# Questions at the interface of a nanobody and a PIG-L deacetylase family protein

The target is a PIG-L deacetylase family protein from Georgenia faecalis.

Target sequence: MRVLVLSPHPDDDVIGCGGTLRQLVLGGAQVDVVYVTSGENGGLGRPPEEIATTRETEARQAAEVMGYASVRFLRRPEGGLEPDTTLVPALIGLVRELRPALALLPHARDGHVDHVATHRAGVRAVAAAAGPWYSGVGGDPHAVPVVLGYEVWTPIEAPALVRDVTDAHETQVRALELHASQVADFAYEQFIAGLNSYRGALLGRGRMAEAFDVLQLPGGLDLGALVGG

Starting nanobody, numbered sequentially along the chain: EVQLVESGGGLVQPGGSLRLSCAASGFTFGNNAMSWVRQAPGKGLEWVSYISRTGTETNYADSVKGRFTISRDNSKNTLYLQMNSLRAEDTASYYCARYFPPIGGYDVWGQGTLVTVSS

In silico complex, binder last:
């Protein structure tokens, strides 16, 4: 089973769905993560090229802990994704090349401009990749059976899916800590622990969970396709 | 209510020193990196210095390197800027600012403290 993850910046994949991604890898899934930007405009007075190099290195180190099959960097401008006319065609090409059974992308209302832009571009790309459109991009059409929206900054108000990730939480935190430049600037480990235990409380004492919007399912509901994957 | 309040500005002669303070309240101060940003009269904002949330990493604009030192005391919820060898071009309002990852920048600013370097 192939899983495509669209991550606006290095670390969003681990923050938003790292527990689920680790469980999928341990179940034998091939997880491919596509970083739309390299997070180069951190606002800390360092050159964007230096920040991008650092964050790409950290993402590769975190990917080894997570067991991802591959990581890719599209290097689109951080903060400038909406006017970038090349992003949707590039994502169509990746969907047709990788032919995922599951795509994960930020939910529609997550609290960062690049997260919203990645959501919009990703939804458009998944839809277009399924038909004969954009033939100039190449690759045979592919319909992605399952598309989920993950949360990073803005919790989903009424999540359609809540996944128990208790057994993967420790690995998720270890991978997050490899994004060392980001952990130096904000206590992400406290943030993840808070949200995941809030979501987990509905599943049982001491549980950790991740919440998702369900943007697309195959005909009929099949939660086994999401888990077994 | 999240607040940042700067103090310690004033009038100083060229070559003099000042120490600015920024008192933080309403959030866990040690969770966020912090910066000093300044605005000279009639000019735009200029980033001055950065410090990581634990204080182990710092960075400075070229215009202040070797003269300014950023520090923090997380037990007192206070950010500092030691300014030595002050020059006329350092005349500005100085703001402390909290780094906030969801917007990729600074979400809470103090009201500023004015530093005037004049003979």
């Amino acid at each position: 089973m192939r899983v495509l993850v669209l991550s606006p910046h290095p670390d969003d994949d681990v923050i938003g769905c790292g527990g689920t991604l680790r469980q999928l890898v341990l179940g034998g899934a091939q997880v491919d993560v596509v970083y739309v930007t390299s997070g180069e405009n951190g606002g800390l007075g360092r050159p964007p090229e230096e920040i991008a190099t650092t964050r790409e290195t950290e993402a590769r180190q975190a990917a080894e802990v997570m067991g991802y099959a591959s990581v890719r960097f599209l290097r689109r401008p951080e903060g400038g994704l909406e006017p970038d006319t090349t992003l949707v065609p590039a994502l169509i090409g990746l969907v047709r090349e990788l032919r995922p059974a599951l795509a994960l992308l930020p939910h529609a209302r997550d609290g960062h401009v690049d997260h919203v832009a990645t959501h919009r571009a990703g939804v458009r790309a998944v839809a277009a990749a399924a038909g004969p459109w954009y033939s100039g991009v190449g690759g045979d059409p592919h319909a992605v059976p399952v598309v989920l929206g993950y949360e990073v900054w803005t919790p989903i108000e009424a999540p359609a899916l809540v996944r128990d990730v208790t057994d993967a939480h420790e690995t998720q935190v270890r991978a997050l800590e490899l994004h060392a430049s980001q952990v130096a600037d904000f206590a992400y480990e406290q943030f993840i622990a808070g949200l995941n235990s809030y979501r987990g409380a509905l599943l049982g004492r001491g549980r950790m969970a991740e919440a998702f919007d369900v943007l697309q399912l195959p005909g009929g509901l099949d939660l086994g396709a999401l888990v077994g994957g | 209510e999240v607040q940042l309040v700067e103090s310690g500005g004033g009038l100083v002669q060229p070559g003099g020193s000042l120490r600015l303070s920024c008192a933080a309240s309403g959030f866990t101060f040690g969770n966020n990196a912090m910066s000093w940003v300044r605005q000279a009269p009639g000019k735009g904002l200029e980033w001055v210095s950065y410090i990581s949330r634990t204080g182990t990493e710092t960075n400075y604009a070229d215009s202040v390197k070797g003269r300014f030192t950023i520090s923090r005391d997380n037990s007192k919820n206070t950010l500092y800027l030691q300014m030595n060898s002050l020059r006329a071009e350092d005349t500005a309002s100085y703001y402390c600012a909290r780094y906030f990852p969801p917007i990729g920048g600074y979400d809470v600013w103090g009201q500023g403290t004015l530093v005037t370097v004049s003979s």

Structures and outcomes here are computed, not measured: each change in binding reflects how a structure prediction model scores that variant's interface.

## CDR3 and CDR1

What happens when CDR3 of the starting design, our first working design, takes Tyr99Asp/Gly104Leu?

Prediction: affinity is far lower, and the working design stays as it is. The binder's Tyr99 packs on the target's Leu44 and Asp185, while Gly104 makes only slight contact with the target. The variant has no reliably placed interface. A likely reason is charge: Asp99 would put a negative group near the target's own Asp185. The pairing leaves Leu104's share unknown.

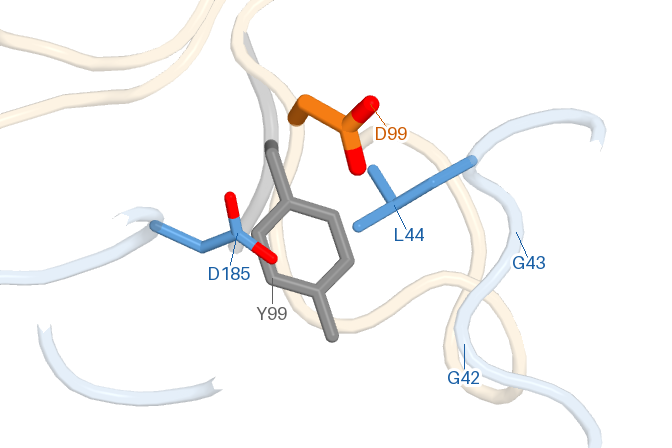
Tyr99Asp laid onto the earlier design's pose, near target residues Leu44 and Asp185, with the old side chain gray, the new one orange and the target's residues blue. The close-ups each come from a single predicted structure, whose polar contacts are dashed; the description keeps to bonds found in a majority of the models.

Does the working design gain from Asn31Ser in CDR1 together with Pro102Val in CDR3?

Prediction: no, binding is much weaker, and neither substitution is kept. Asn31 pairs backbone to backbone with the target's Ala187, packs on it and hydrogen-bonds to Gln190. Ser31 keeps only the backbone bond, perhaps because its side chain is smaller. Val102 still packs on the target's Trp153, as Pro102 does, but the binder's Tyr50 loses its packing on Asp185.

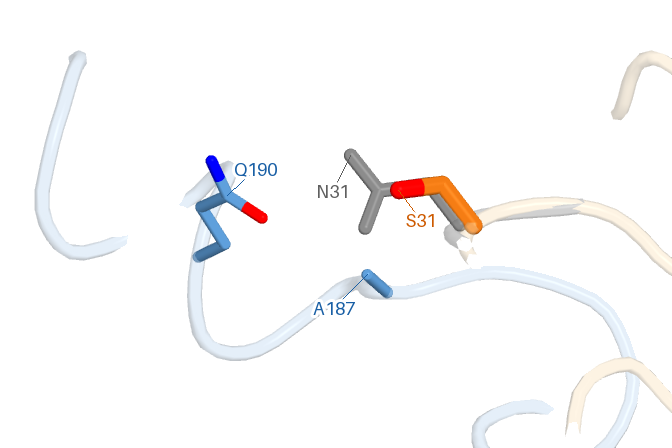
Asn31Ser beside target residues Ala187 and Gln190.

How does the working design respond to Ala33Asn alone, in CDR1?

Prediction: affinity decreases sharply, so Ala33 remains. This small residue packs on the target's Asp185 and shares a backbone-backbone hydrogen bond with it. With Asn33 the model finds no dependable arrangement of the two proteins. The larger, polar side chain probably crowds a close contact.

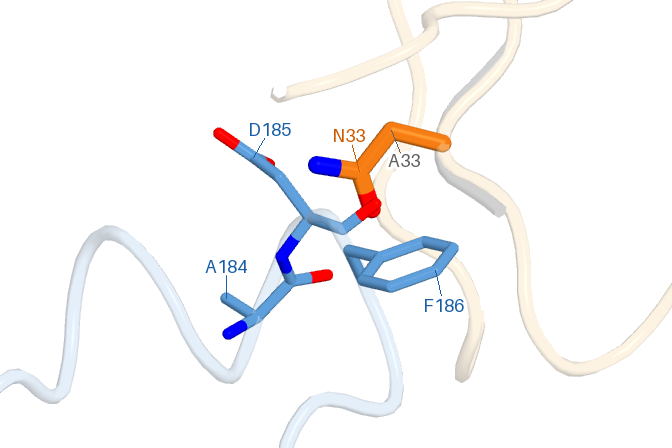
Ala33Asn laid onto the earlier design's pose, near target residues Ala184, Asp185 and Phe186.

## CDR2 and the tip of CDR3

Can CDR2 and CDR3 accept Arg53Tyr/Pro101Arg?

Prediction: binding is far weaker, and the working design is unchanged. Arg53 packs on the target's Ala184, Phe186 and Ala187, bonds to the backbones of Val183 and Ala184, and forms a salt bridge with Glu189. Pro101 sits against the target's Trp153, Phe186 and Tyr188. None of this can be traced with confidence in the variant. Arg101 may be too large and too charged for that aromatic patch, though the pair does not separate the two effects.

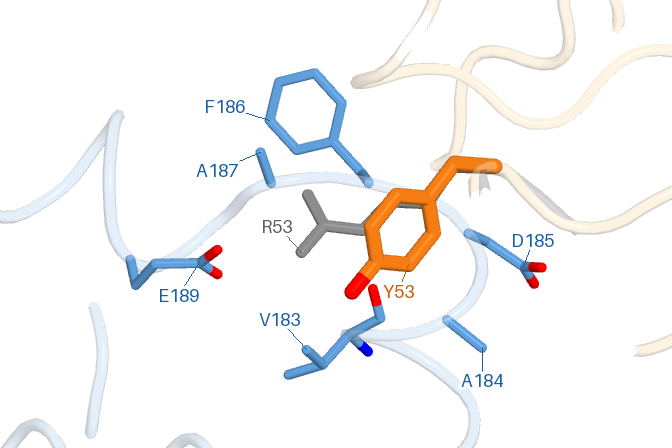
Arg53Tyr laid onto the earlier design's pose, near target residues Val183, Ala184, Phe186 and Glu189.

What if Ser52Gly in CDR2 joins Tyr106Val in CDR3?

Prediction: a large drop in affinity, with both substitutions set aside. Ser52 packs on the target's Ala184, and the side chain of Tyr106 hydrogen-bonds to the backbone of Gly43. The variant gives no trustworthy interface in which to look for either contact. Val106 is much smaller than tyrosine and may not fill its place, but Gly52 could also contribute.

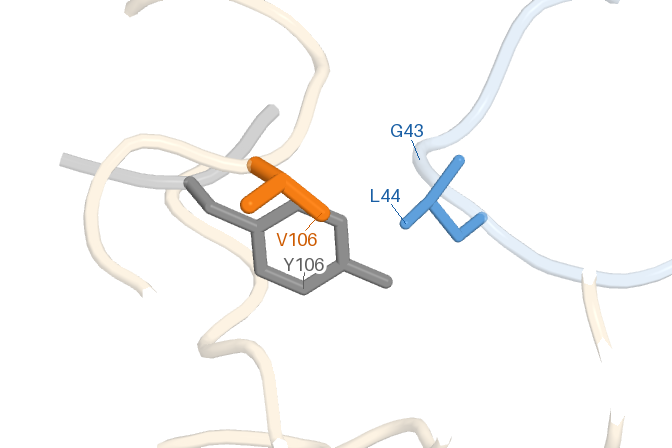
Tyr106Val near target residues Gly43 and Leu44.

And Pro101Leu/Tyr106Asn, both in CDR3?

Prediction: affinity is again much lower, and the working design carries on without them. Pro101 covers the target's Trp153, Phe186 and Tyr188, while Tyr106 reaches the backbone of Gly43. The model cannot settle how this variant would sit. Leu101 is greasy like proline but bulkier, so size may be the difficulty there; Asn106, smaller than tyrosine, is an equally possible cause.

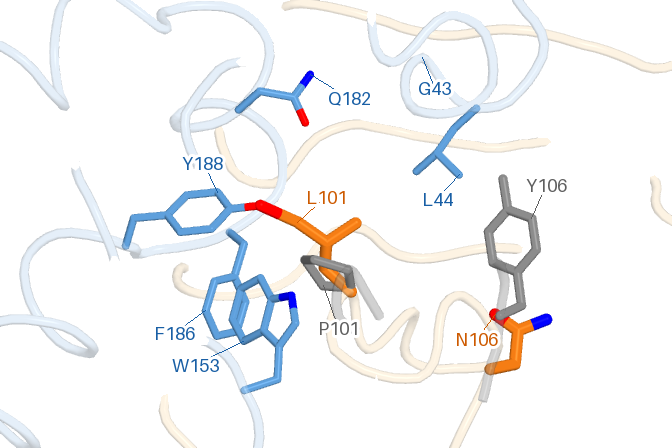
Pro101Leu and Tyr106Asn near target residues Gly43, Leu44, Trp153, Phe186 and Tyr188.

Does Asn31Asp/Pro101Ile, spanning CDR1 and CDR3, fare differently?

Prediction: it does not; binding weakens greatly and the working design stands. The contacts at stake are those of Asn31 with the target's Ala187 and Gln190, and those of Pro101 with Trp153, Phe186 and Tyr188. No clear binding arrangement emerges. Asp31 adds a negative charge and Ile101 adds bulk; either could be responsible.

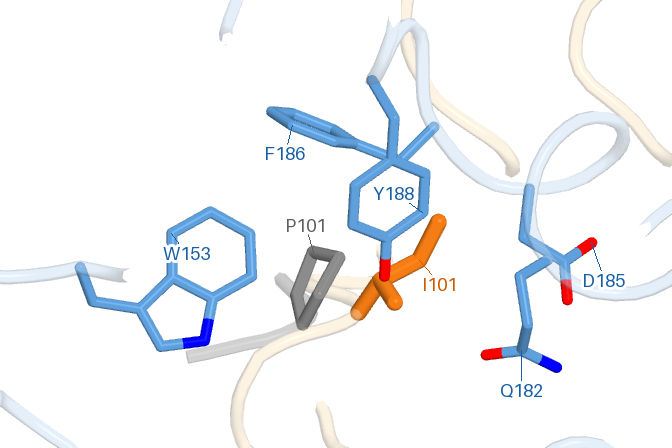
Pro101Ile laid onto the earlier design's pose, near target residues Trp153, Phe186 and Tyr188.

## Neighbors in CDR1, then CDR2 with CDR3

What do two aromatic residues side by side do in CDR1, as Asn31Phe/Asn32Phe?

Prediction: affinity increases, and this variant becomes the working design. Phe31 keeps the backbone-backbone bond with the target's Ala187 and packs on both Ala187 and Gln190, giving up the hydrogen bond from Asn31 to Gln190. Phe32 packs on the target's Phe186, where Asn32 has little contact. Greasy, aromatic surface probably suits this patch, although the two substitutions are not tested apart.

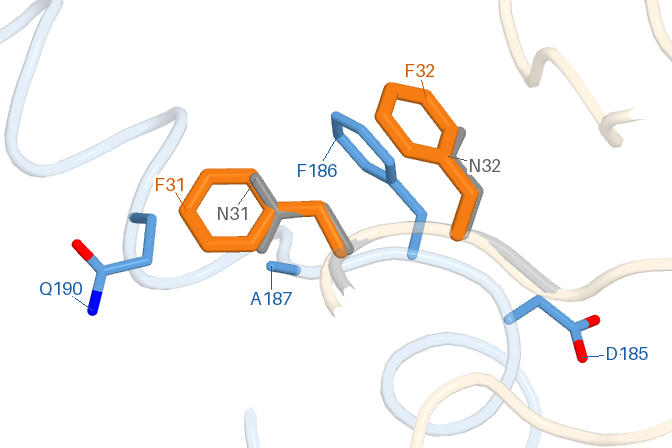
Asn31Phe and Asn32Phe beside target residues Asp185, Phe186, Ala187 and Gln190.

With both phenylalanines in place, what follows from Arg53His in CDR2 and Pro102Glu in CDR3?

Prediction: binding is stronger, and both substitutions are carried forward. His53 keeps the bonds to the backbones of the target's Val183 and Ala184 and the packing on Ala184, Phe186 and Ala187, but loses the salt bridge with Glu189. Glu102 packs on Gly111 as well as Trp153. Elsewhere, Phe31 now also packs on Phe186, while Tyr50 no longer packs on Asp185. The added aromatic packing may help, but the pair hides which substitution matters more.

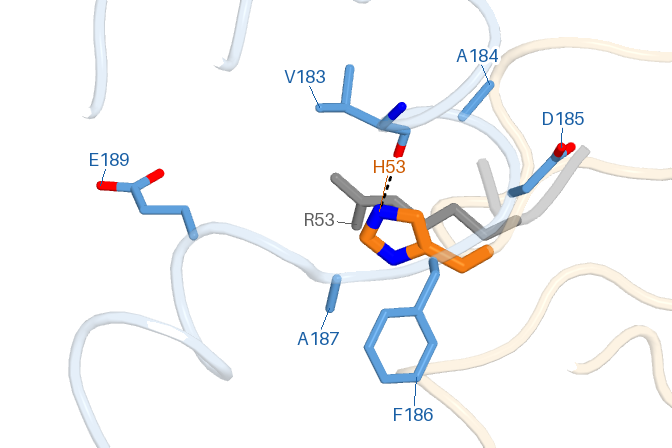
Arg53His near target residues Val183, Ala184, Phe186, Ala187 and Glu189.

## Tyr50, position 103 and CDR1

Can the new working design take Tyr50Leu in CDR2 with Ile103Leu in CDR3?

Prediction: affinity falls a long way, and neither is adopted. Tyr50 hydrogen-bonds to the target's Asp185; Ile103 has no lasting target contact. The variant's interface cannot be placed with confidence. Leu50 has no polar group to replace the bond to Asp185, a plausible reason, though Leu103 may add to the loss.

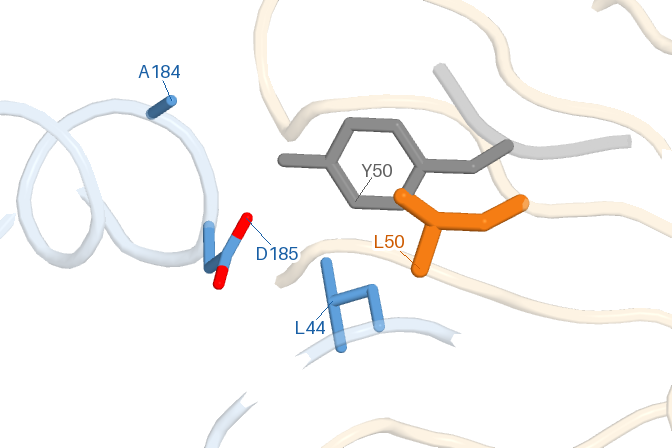
Tyr50Leu near target residues Leu44, Ala184 and Asp185.

What does Ile103Val do by itself?

Prediction: affinity is higher, and Val103 joins the working design. Neither the old side chain nor the new one holds a steady contact with the target, so the contacts do not explain the gain.

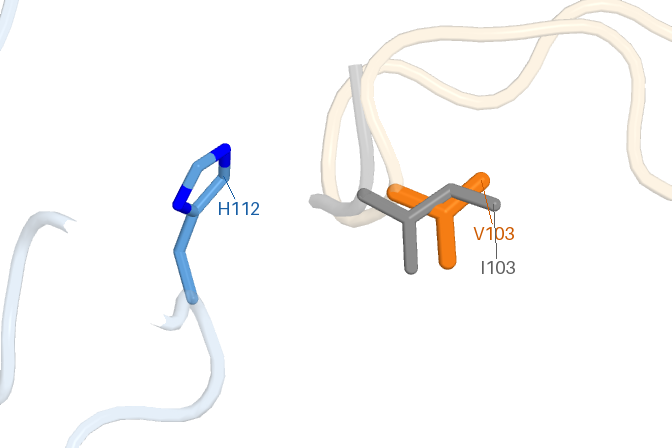
Ile103Val near target residue His112.

Would a larger aromatic ring serve in CDR1, through Phe32Trp?

Prediction: binding becomes much weaker, so Phe32 stays. Trp32 still packs on the target's Phe186, and the binder's Tyr50 gains packing on Leu44. However, the binder's Phe100 loses its packing on both Trp153 and Phe186. The extra bulk of tryptophan may disturb this neighboring contact.

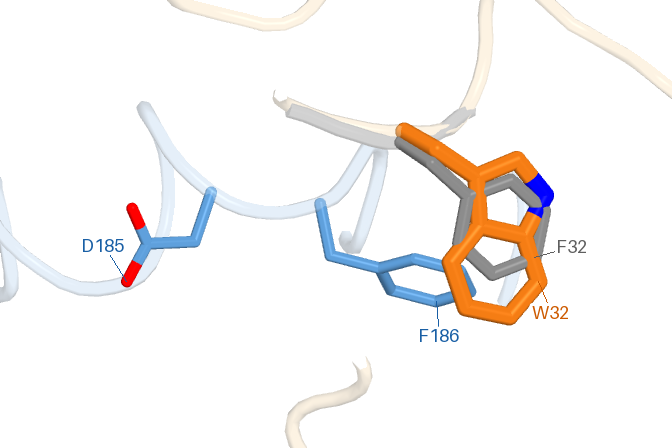
Phe32Trp near target residues Asp185 and Phe186.

Is histidine a fair exchange for tyrosine in Tyr50His?

Prediction: affinity is lower, though not drastically, and Tyr50 is retained. His50 keeps the hydrogen bond to the target's Asp185 and packs on Leu44, but loses the bond to the backbone of Ala184. The binder's Trp47 also lets go of Leu44. Histidine's smaller side chain may not cover both of tyrosine's hydrogen bonds.

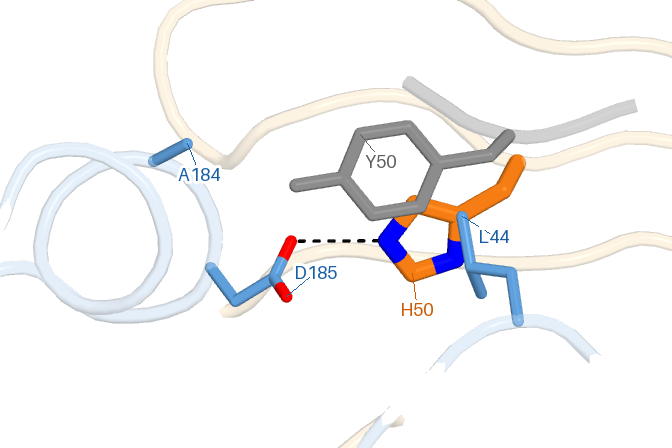
Tyr50His near target residues Leu44, Ala184 and Asp185.

How does CDR1 take Gly30Leu/Phe31Lys?

Prediction: affinity drops steeply, and the working design keeps Gly30 and Phe31. Phe31 packs on the target's Phe186, Ala187 and Gln190, while Gly30 only grazes Ala187. No convincing interface remains to compare. Lys31 replaces an aromatic ring with a charged chain, which probably suits Phe186 poorly; Leu30 may matter too.

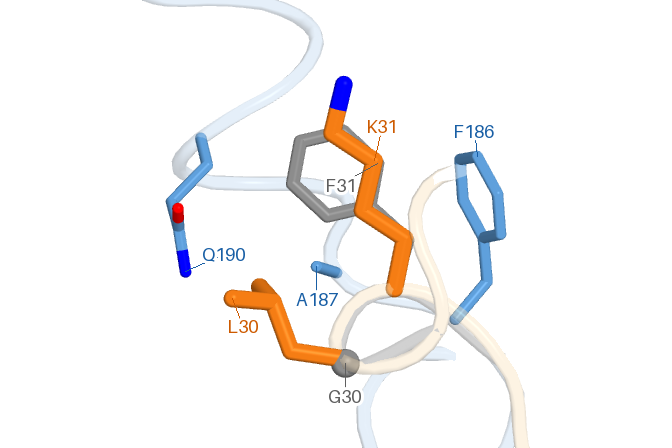
Gly30Leu and Phe31Lys laid onto the earlier design's pose, near target residues Phe186, Ala187 and Gln190.

## The whole interface

Which design is the overall best? It is the working design with Asn31Phe, Asn32Phe, Arg53His, Pro102Glu and Ile103Val, and its predicted binding is far stronger than the start's.

Final sequence: EVQLVESGGGLVQPGGSLRLSCAASGFTFGFFAMSWVRQAPGKGLEWVSYISHTGTETNYADSVKGRFTISRDNSKNTLYLQMNSLRAEDTASYYCARYFPEVGGYDVWGQGTLVTVSS

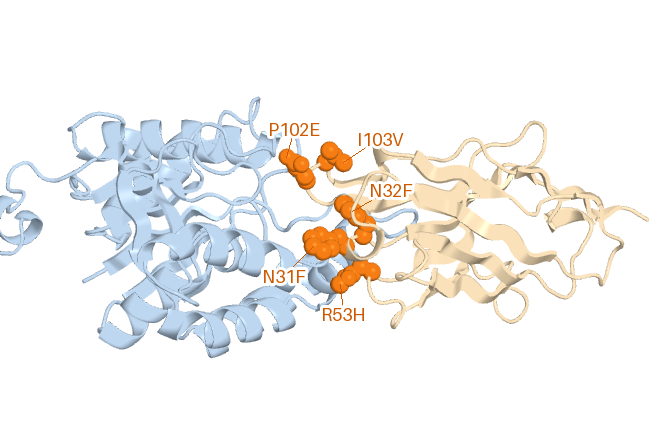
The whole final complex, with the target pale blue, the binder pale orange and the side chains that differ from the start as orange spheres.

What does this target want from a binder? The predictions favor phenylalanine at 31 and 32, against the target's Phe186, Ala187 and Gln190. Serine, aspartate and lysine at 31 all fare badly, though always with a partner substitution; tryptophan at 32 fails alone. Position 33 should stay small, and Tyr50 should keep its hydrogen bonds to Asp185 and the backbone of Ala184.

At 53, histidine works in company with Glu102, so the salt bridge to Glu189 seems dispensable. Pro101 is best left against Trp153, Phe186 and Tyr188, since arginine, leucine and isoleucine all accompany large losses, each in a pair. Tyr99 and Tyr106 also look worth keeping, with the same caution. Valine at 103 is favored for reasons the contacts do not show. Above all, the predictions advise against adding charge or bulk where the binder already fits closely.